A phenylalanine on a helix near the N-terminus of the target, an RRM domain-containing protein from Candida, lay among five hydrophobic side chains of a 73-residue, three-helix minibinder. Every structure and every effect on binding described here was computed, not measured.

Target: MIRTKKTSSVDNQYITTQFLDKMSLSYNFPIVSAKNVSFAASPTQIFETFAPFGHIYQIRHNPQEKGQYFVIYHDLQSAQLAAKELNGVNLEGRYLVTSIYGVDKTKTQ

Starting binder: SEEELMNAASSIIIYSLENSDDKESFIELMSKLVEAFLKKNGVKLSPKEKKRAAEKAERVYIIFQSVLEQISQ

The two are predicted to dock like this:
């Protein structure tokens, strides 16, 4: 099992193209949208709920919707895991609705 | 794998945001990290590809700042 990219030049061009194209997609941002967050949930409780899934860069509260927070992780895998595992979890009497921010461009259907 | 590439890209973006002060420093840092990541994986960027990487980093900065403004406050 070889971990280096020592294959043909075609494989290298494919990897370079894929990586550069993926860099600019907003879907690569490791941001979890957390909705239906109880007003009784303290900032500490929110942090402790999301922290087991990875290192958190920032937690931001949506100024337009009191029950919505954005949790920004250091990597996408952590955000994906948190969004999957926390969806439907009860926090202070309400069930969290979690998803990756900006991934679902069909939300208006 | 595609998942590994996406996770690497995401990590580079956040690290570069955490360790830069403005758009130009972000572009420089992110470009260096992209090159380092690809070099670790056996890929050396041509000058044209380095320029494209910097252009992508600028686009990432603009998009992410827009996202932060939407979710900020």
């Amino acid at each position: 099992m070889i971990r280096t990219k020592k294959t043909s030049s075609v494989d290298n061009q494919y990897i370079t193209t894929q990586f550069l194209d993926k860099m600019s997609l907003s879907y690569n941002f490791p941001i979890v949208s957390a909705k239906n967050v109880s007003f009784a949930a303290s900032p500490t409780q929110i942090f402790e709920t999301f922290a087991p899934f990875g290192h958190i860069y920032q937690i931001r509260h949506n100024p337009q919707e009191k029950g919505q927070y954005f949790v920004i992780y250091h990597d996408l895998q952590s955000a994906q895991l948190a969004a999957k595992e926390l969806n439907g979890v009860n926090l202070e009497g309400r069930y969290l609705v979690t998803s990756i921010y900006g991934v679902d461009k069909t939300k208006t259907q | 794998s595609e998942e590994e590439l996406m996770n690497a890209a995401s990590s580079i973006i956040i690290y570069s945001l955490e360790n830069s002060d403005d758009k130009e420093s972000f572009i420089e840092l992110m470009s260096k990290l992209v090159e380092a990541f690809l070099k670790k994986n056996g890929v050396k960027l041509s000058p044209k590809e380095k320029k494209r990487a910097a252009e992508k980093a600028e686009r990432v900065y603009i998009i992410f700042q827009s996202v932060l403004e939407q979710i900020s406050q």

That residue, target Phe19, met binder helices 1 and 2. Helix 1 continued past target Leu76, His74 and Tyr57, while helix 3 crossed target Phe29 toward Arg60. Each step made swaps in the incumbent, the best binder so far.

For the p.Val34Leu and p.Ser72Gln variant, predicted binding was worse. Binder Leu34 touched target Phe19 and Met23 as valine had, but binder Gln72 lost serine's hydrogen bond to target Arg60, a plausible cause. The starting design remained the incumbent.

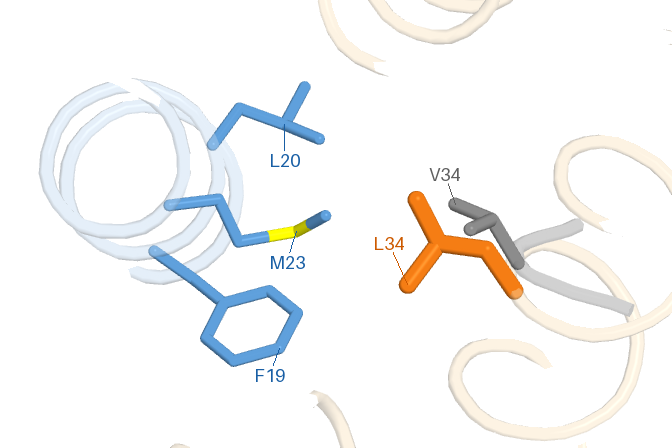
The p.Val34Leu swap, old side chain gray and new orange, with target Phe19, Leu20 and Met23 in blue. In every panel, a dashed line is a polar contact in that particular model; only those that persist from model to model count as bonds in the text.

Predicted affinity after p.Leu5Ile and p.Val67Pro was greatly reduced, and the binder could not be placed reliably. Binder Leu5 had rested on target Phe19, and binder Val67 on target Phe29 and Tyr101. Proline lacks a backbone amide hydrogen and may have disrupted helix 3.

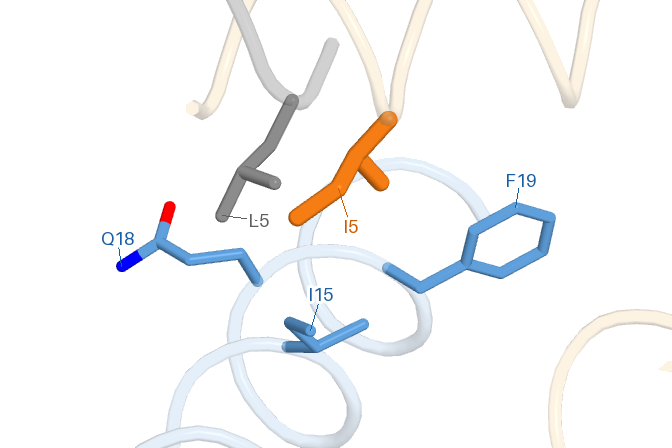
The p.Leu5Ile swap beside target Ile15, Gln18 and Phe19.

Carrying p.Ala8Gly, p.Glu18Ser and p.Leu38Arg, the binder was expected to bind about as well as the incumbent, which stayed. Binder position 38 exchanged packing against target Phe19 for a hydrogen bond to target Thr16. Binder Ser18 only grazed target Tyr57, and binder Gly8 made no lasting contact. Gains and losses may have cancelled.

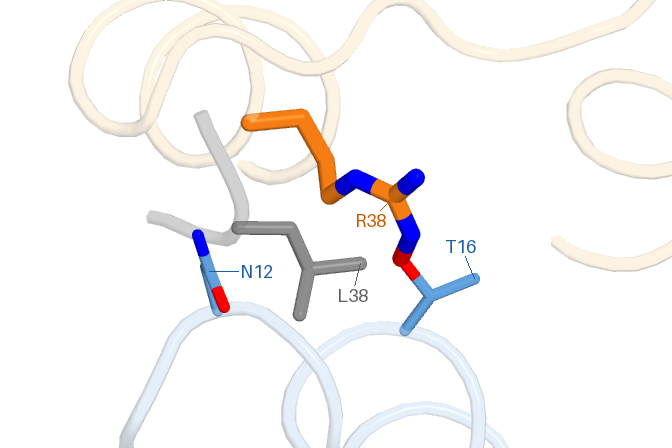
The p.Leu38Arg swap near target Asn12 and Thr16, with the old binder laid onto the new pose.

For the p.Glu3Phe, p.Glu18Leu and p.Arg52Gln variant, modelled binding was better, and all three swaps were kept. Binder Leu18 lay against target His74 as well as Tyr57. Binder Gln52 gave up a salt bridge to target Asp21, and binder Phe3 found no stable partner. The pose also shifted, so no single swap could take the credit.

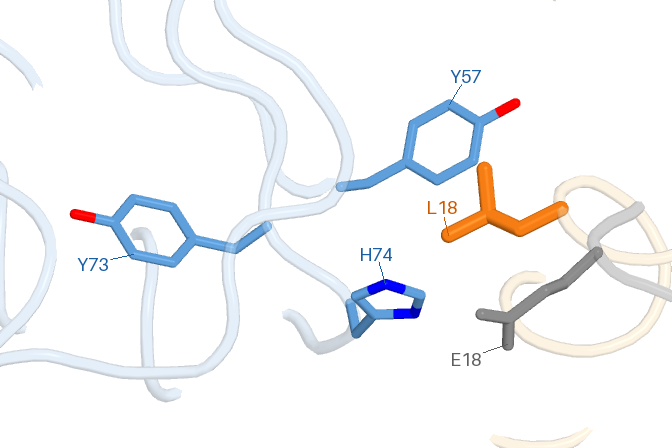
The p.Glu18Leu swap with target Tyr57, Tyr73 and His74.

Computed affinity after p.Leu18Glu and p.Asp21Lys improved greatly, giving a new incumbent. Restored binder Glu18 packed against target Tyr57 and now hydrogen-bonded to target His74, a natural partner for a carboxylate. The pose moved again, seating binder Phe3 against target Leu76, Gln77 and Gln80. Binder Lys21, in a loop, made no persistent contact, leaving its role unexplained.

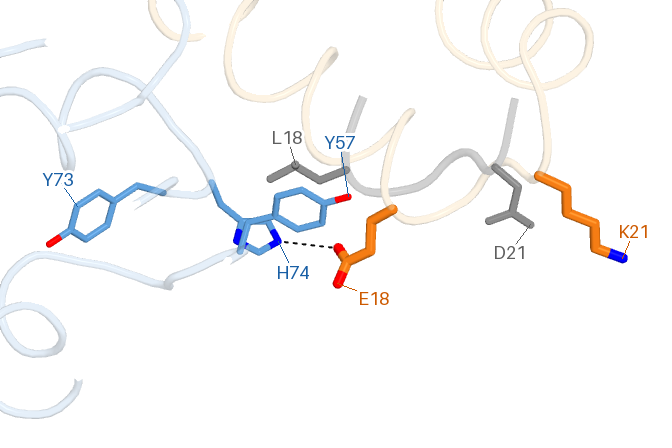
The p.Leu18Glu and p.Asp21Lys swaps, shown with target Tyr57, Tyr73 and His74.

Carrying p.Val60Pro and p.Leu68Ile, the binder was predicted to be far weaker than the incumbent. Binder position 60 moved from target Ser24 to Met23, and binder position 68 lost its backbone hydrogen bond to target Arg60. Helix 1 lost contacts too, suggesting that a proline within helix 3 disturbed the wider fit.

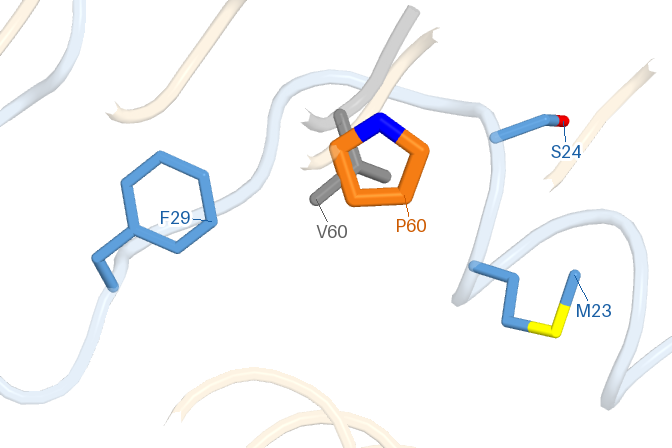
The p.Val60Pro swap beside target Met23, Ser24 and Phe29.

For the p.Ile13Val, p.Val34Ile and p.Ser72Gly variant, computed binding was worse. Binder Val13 still reached target Phe29, and binder Ile34 still met target Phe19 and Met23. Binder Gly72 bonded to target Arg60 through the backbone but lacked serine's packing. Glycine's flexibility may also have loosened the helix end.

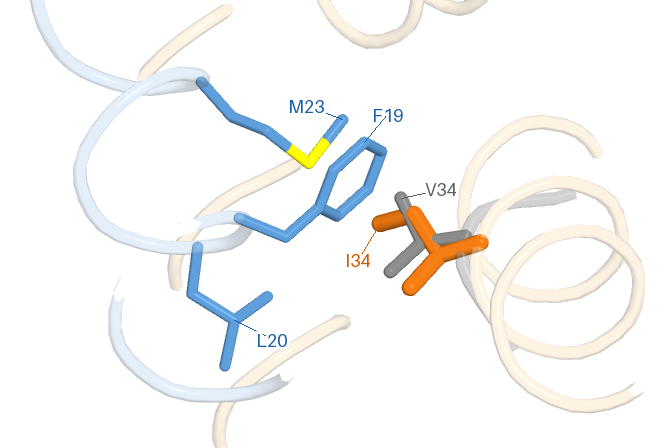
The p.Val34Ile swap with target Phe19, Leu20 and Met23.

Modelled affinity after p.Phe3Glu, p.Phe37Tyr and p.Phe64Met fell sharply. Binder Glu3 left the patch of target Leu76, Gln77 and Gln80, while binder Met64 kept target Phe29 but lost target Ile31. Binder Tyr37 stayed on target Phe19. Removing two broad aromatic faces probably cost packing, though their shares could not be separated.

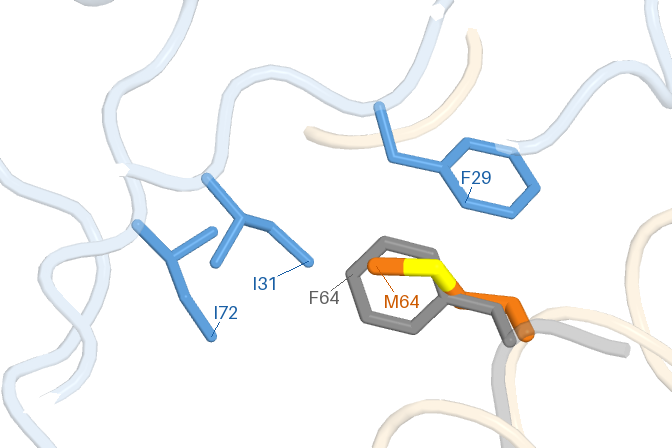
The p.Phe64Met swap near target Phe29, Ile31 and Ile72.

Carrying p.Met6Ser and p.Val60Met, the binder was expected to be much weaker. Binder Ser6 offered a hydrogen bond to target Asn28 in place of methionine's packing on target Lys22 and Asn28. Binder Met60 reached target Met23 and Phe29 instead of Ser24, and binder Lys56 lost its salt bridge to target Asp21. The new contacts apparently did not repay the losses.

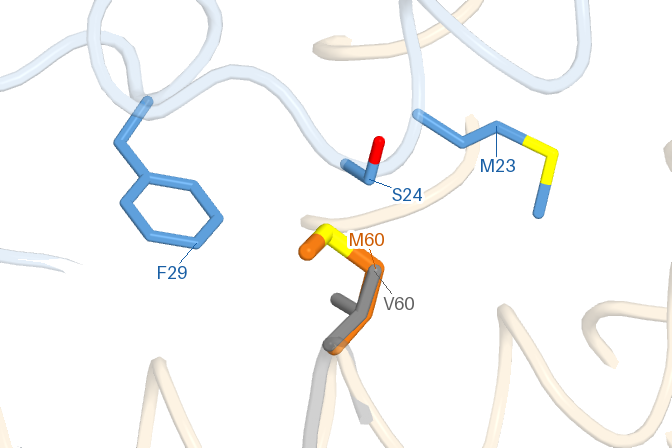
The p.Val60Met swap with target Met23, Ser24 and Phe29.

For the p.Glu18Gln, p.Gly42Ser and p.Leu68Ile variant, predicted binding was worse. Binder Gln18 lost the hydrogen bond to target His74, and binder Ile68 again lacked the backbone bond to target Arg60, perhaps because β-branched residues suit helices less well. A new backbone bond between binder Ser42 and target Asn12 seemingly fell short of compensating.

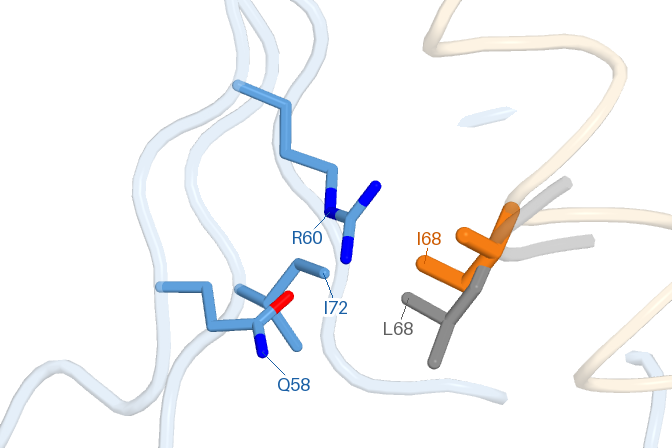
The p.Leu68Ile swap beside target Gln58, Arg60 and Ile72.

Computed affinity after p.Ser10Arg, p.Val34Phe and p.Leu68His dropped steeply, with no trustworthy pose to inspect. Binder Ser10 had nestled against target Pro30, Asp75 and Leu76, bonding to that leucine's backbone. Arginine was plausibly too large there, although the other swaps also altered the partners of target Phe19 and Arg60.

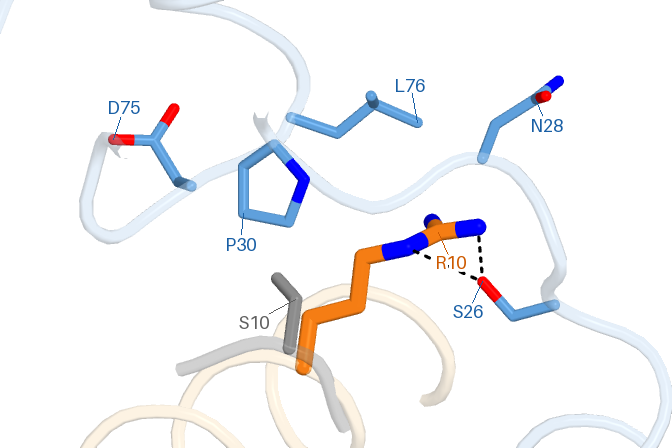
The p.Ser10Arg swap among target Asn28, Pro30, Asp75 and Leu76.

Carrying p.Ser10Asp, p.Lys56Met and p.Phe64His, the binder was modelled as far weaker, and its placement was again uncertain. Binder Asp10 might have crowded serine's niche and repelled target Asp75. Binder Met56 could not preserve the salt bridge to target Asp21, and binder His64 would be a more polar partner for target Phe29 and Ile31.

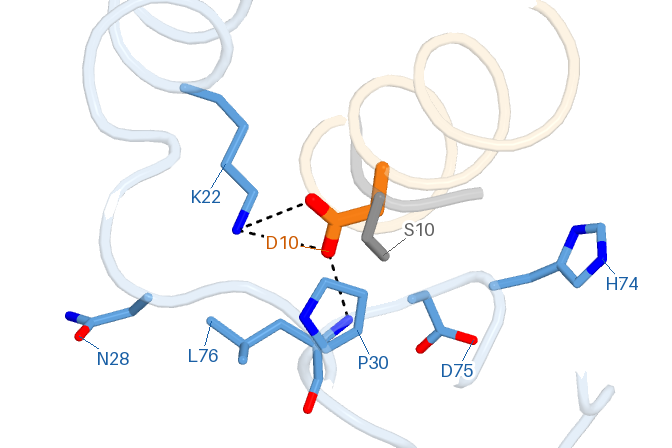
The p.Ser10Asp swap among target Pro30, His74, Asp75 and Leu76.

For the p.Phe3Glu, p.Phe37Tyr and p.Ile71Leu variant, predicted binding was far worse. Binder Leu71 traded target Arg60 for Ile31 while keeping target Phe70 and Tyr101. Binder Glu3 again lost phenylalanine's contacts, a likely cost. However, both steps with p.Phe3Glu also put a tyrosine against target Phe19, so its hydroxyl could share the blame.

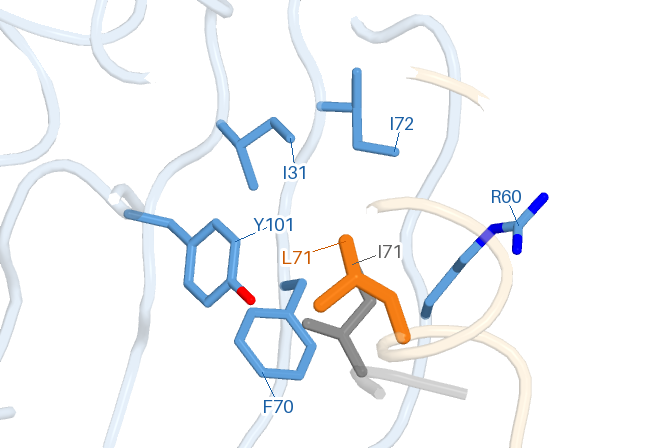
The p.Ile71Leu swap with target Ile31, Arg60, Phe70 and Tyr101.

Expected affinity after p.Leu5Ala and p.Glu18Lys was greatly reduced. Binder Ala5 still touched target Phe19 but had less surface to offer. Binder Lys18 stayed against target Tyr57 without bonding to target His74. Thinner packing and the reversed charge may both have mattered.

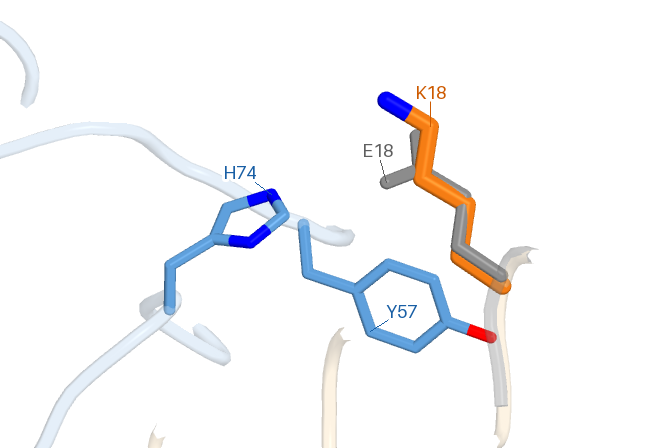
The p.Glu18Lys swap beside target Tyr57 and His74.

Carrying p.Met6Ile, p.Val43Ile and p.Phe64Arg, the binder was predicted to be much weaker, and no dependable pose emerged. Binder Met6 had lain along target Lys22 and Asn28, and binder Val43 against target Asn12 and Ile15. Binder Arg64 was a likely culprit, bringing charge to where a ring had covered target Phe29 and Ile31.

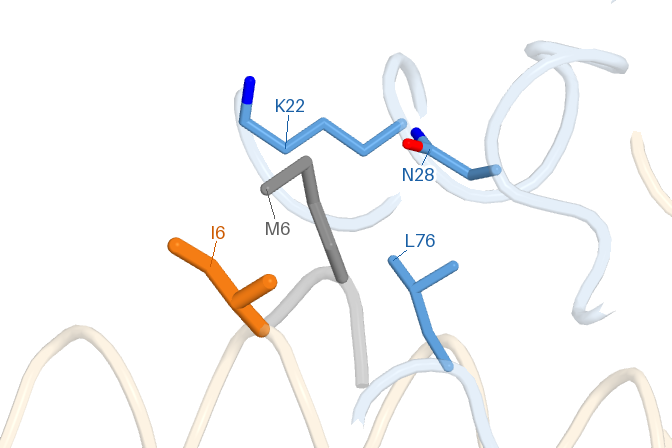
The p.Met6Ile swap near target Lys22, Asn28 and Leu76, with the variant laid onto the earlier pose.

For the p.Val34Phe and p.Leu45Ile variant, modelled binding was worse. Binder Phe34 met target Phe19 and Leu20 but left target Met23, and binder Ile45 lost a glancing contact with target Thr16. Binder Leu5 and Leu38 both came off target Phe19, suggesting that the larger ring crowded them out.

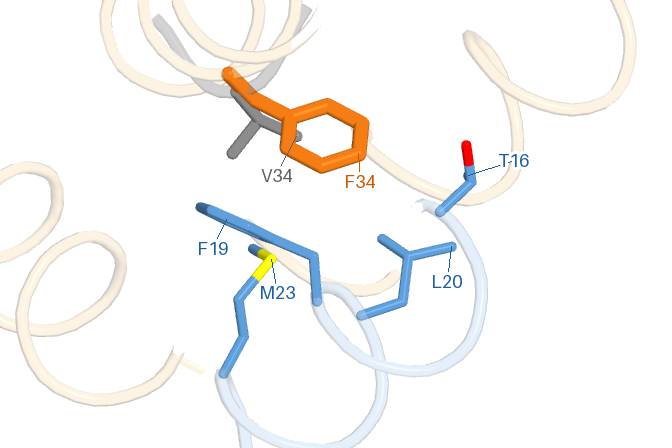
The p.Val34Phe swap with target Thr16, Phe19, Leu20 and Met23.

The best design came from the fifth step and was predicted to bind far better than the start, with a confidently modelled interface. It carried p.Glu3Phe, p.Asp21Lys and p.Arg52Gln, with binder Glu18 restored.

Final binder: SEFELMNAASSIIIYSLENSKDKESFIELMSKLVEAFLKKNGVKLSPKEKKQAAEKAERVYIIFQSVLEQISQ

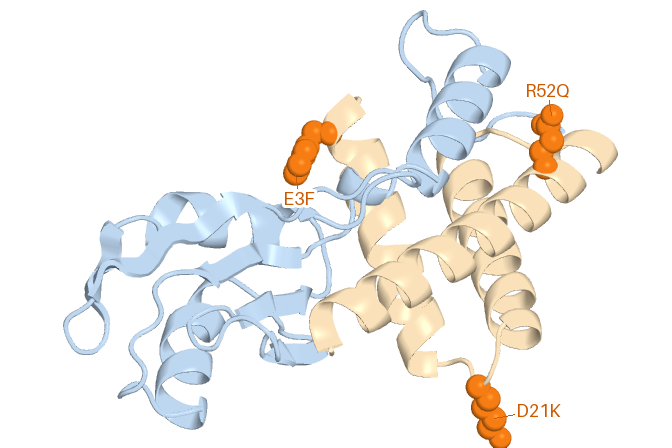
The final complex, target pale blue and binder pale orange, with side chains that differ from the start as orange spheres.

Since swaps always came in groups, the lessons for single positions remained inferences. The predictions favored nonpolar cover for target Phe19 from binder Leu5, Val34, Phe37 and Leu38, and for target Phe29 from binder Ile13, Ile63, Phe64 and Val67. Near target Leu76, they favored an aromatic ring at binder position 3 and a small serine at 10. The preferred polar links joined binder Glu18 to target His74, binder Lys56 to target Asp21, and binder Ser72 and the Leu68 backbone to target Arg60. In the binder, the predictions argued against proline in helix 3, anything larger than valine at 34, bulk or charge at 10, lysine at 18, and replacing Met6, Phe64 or Leu68.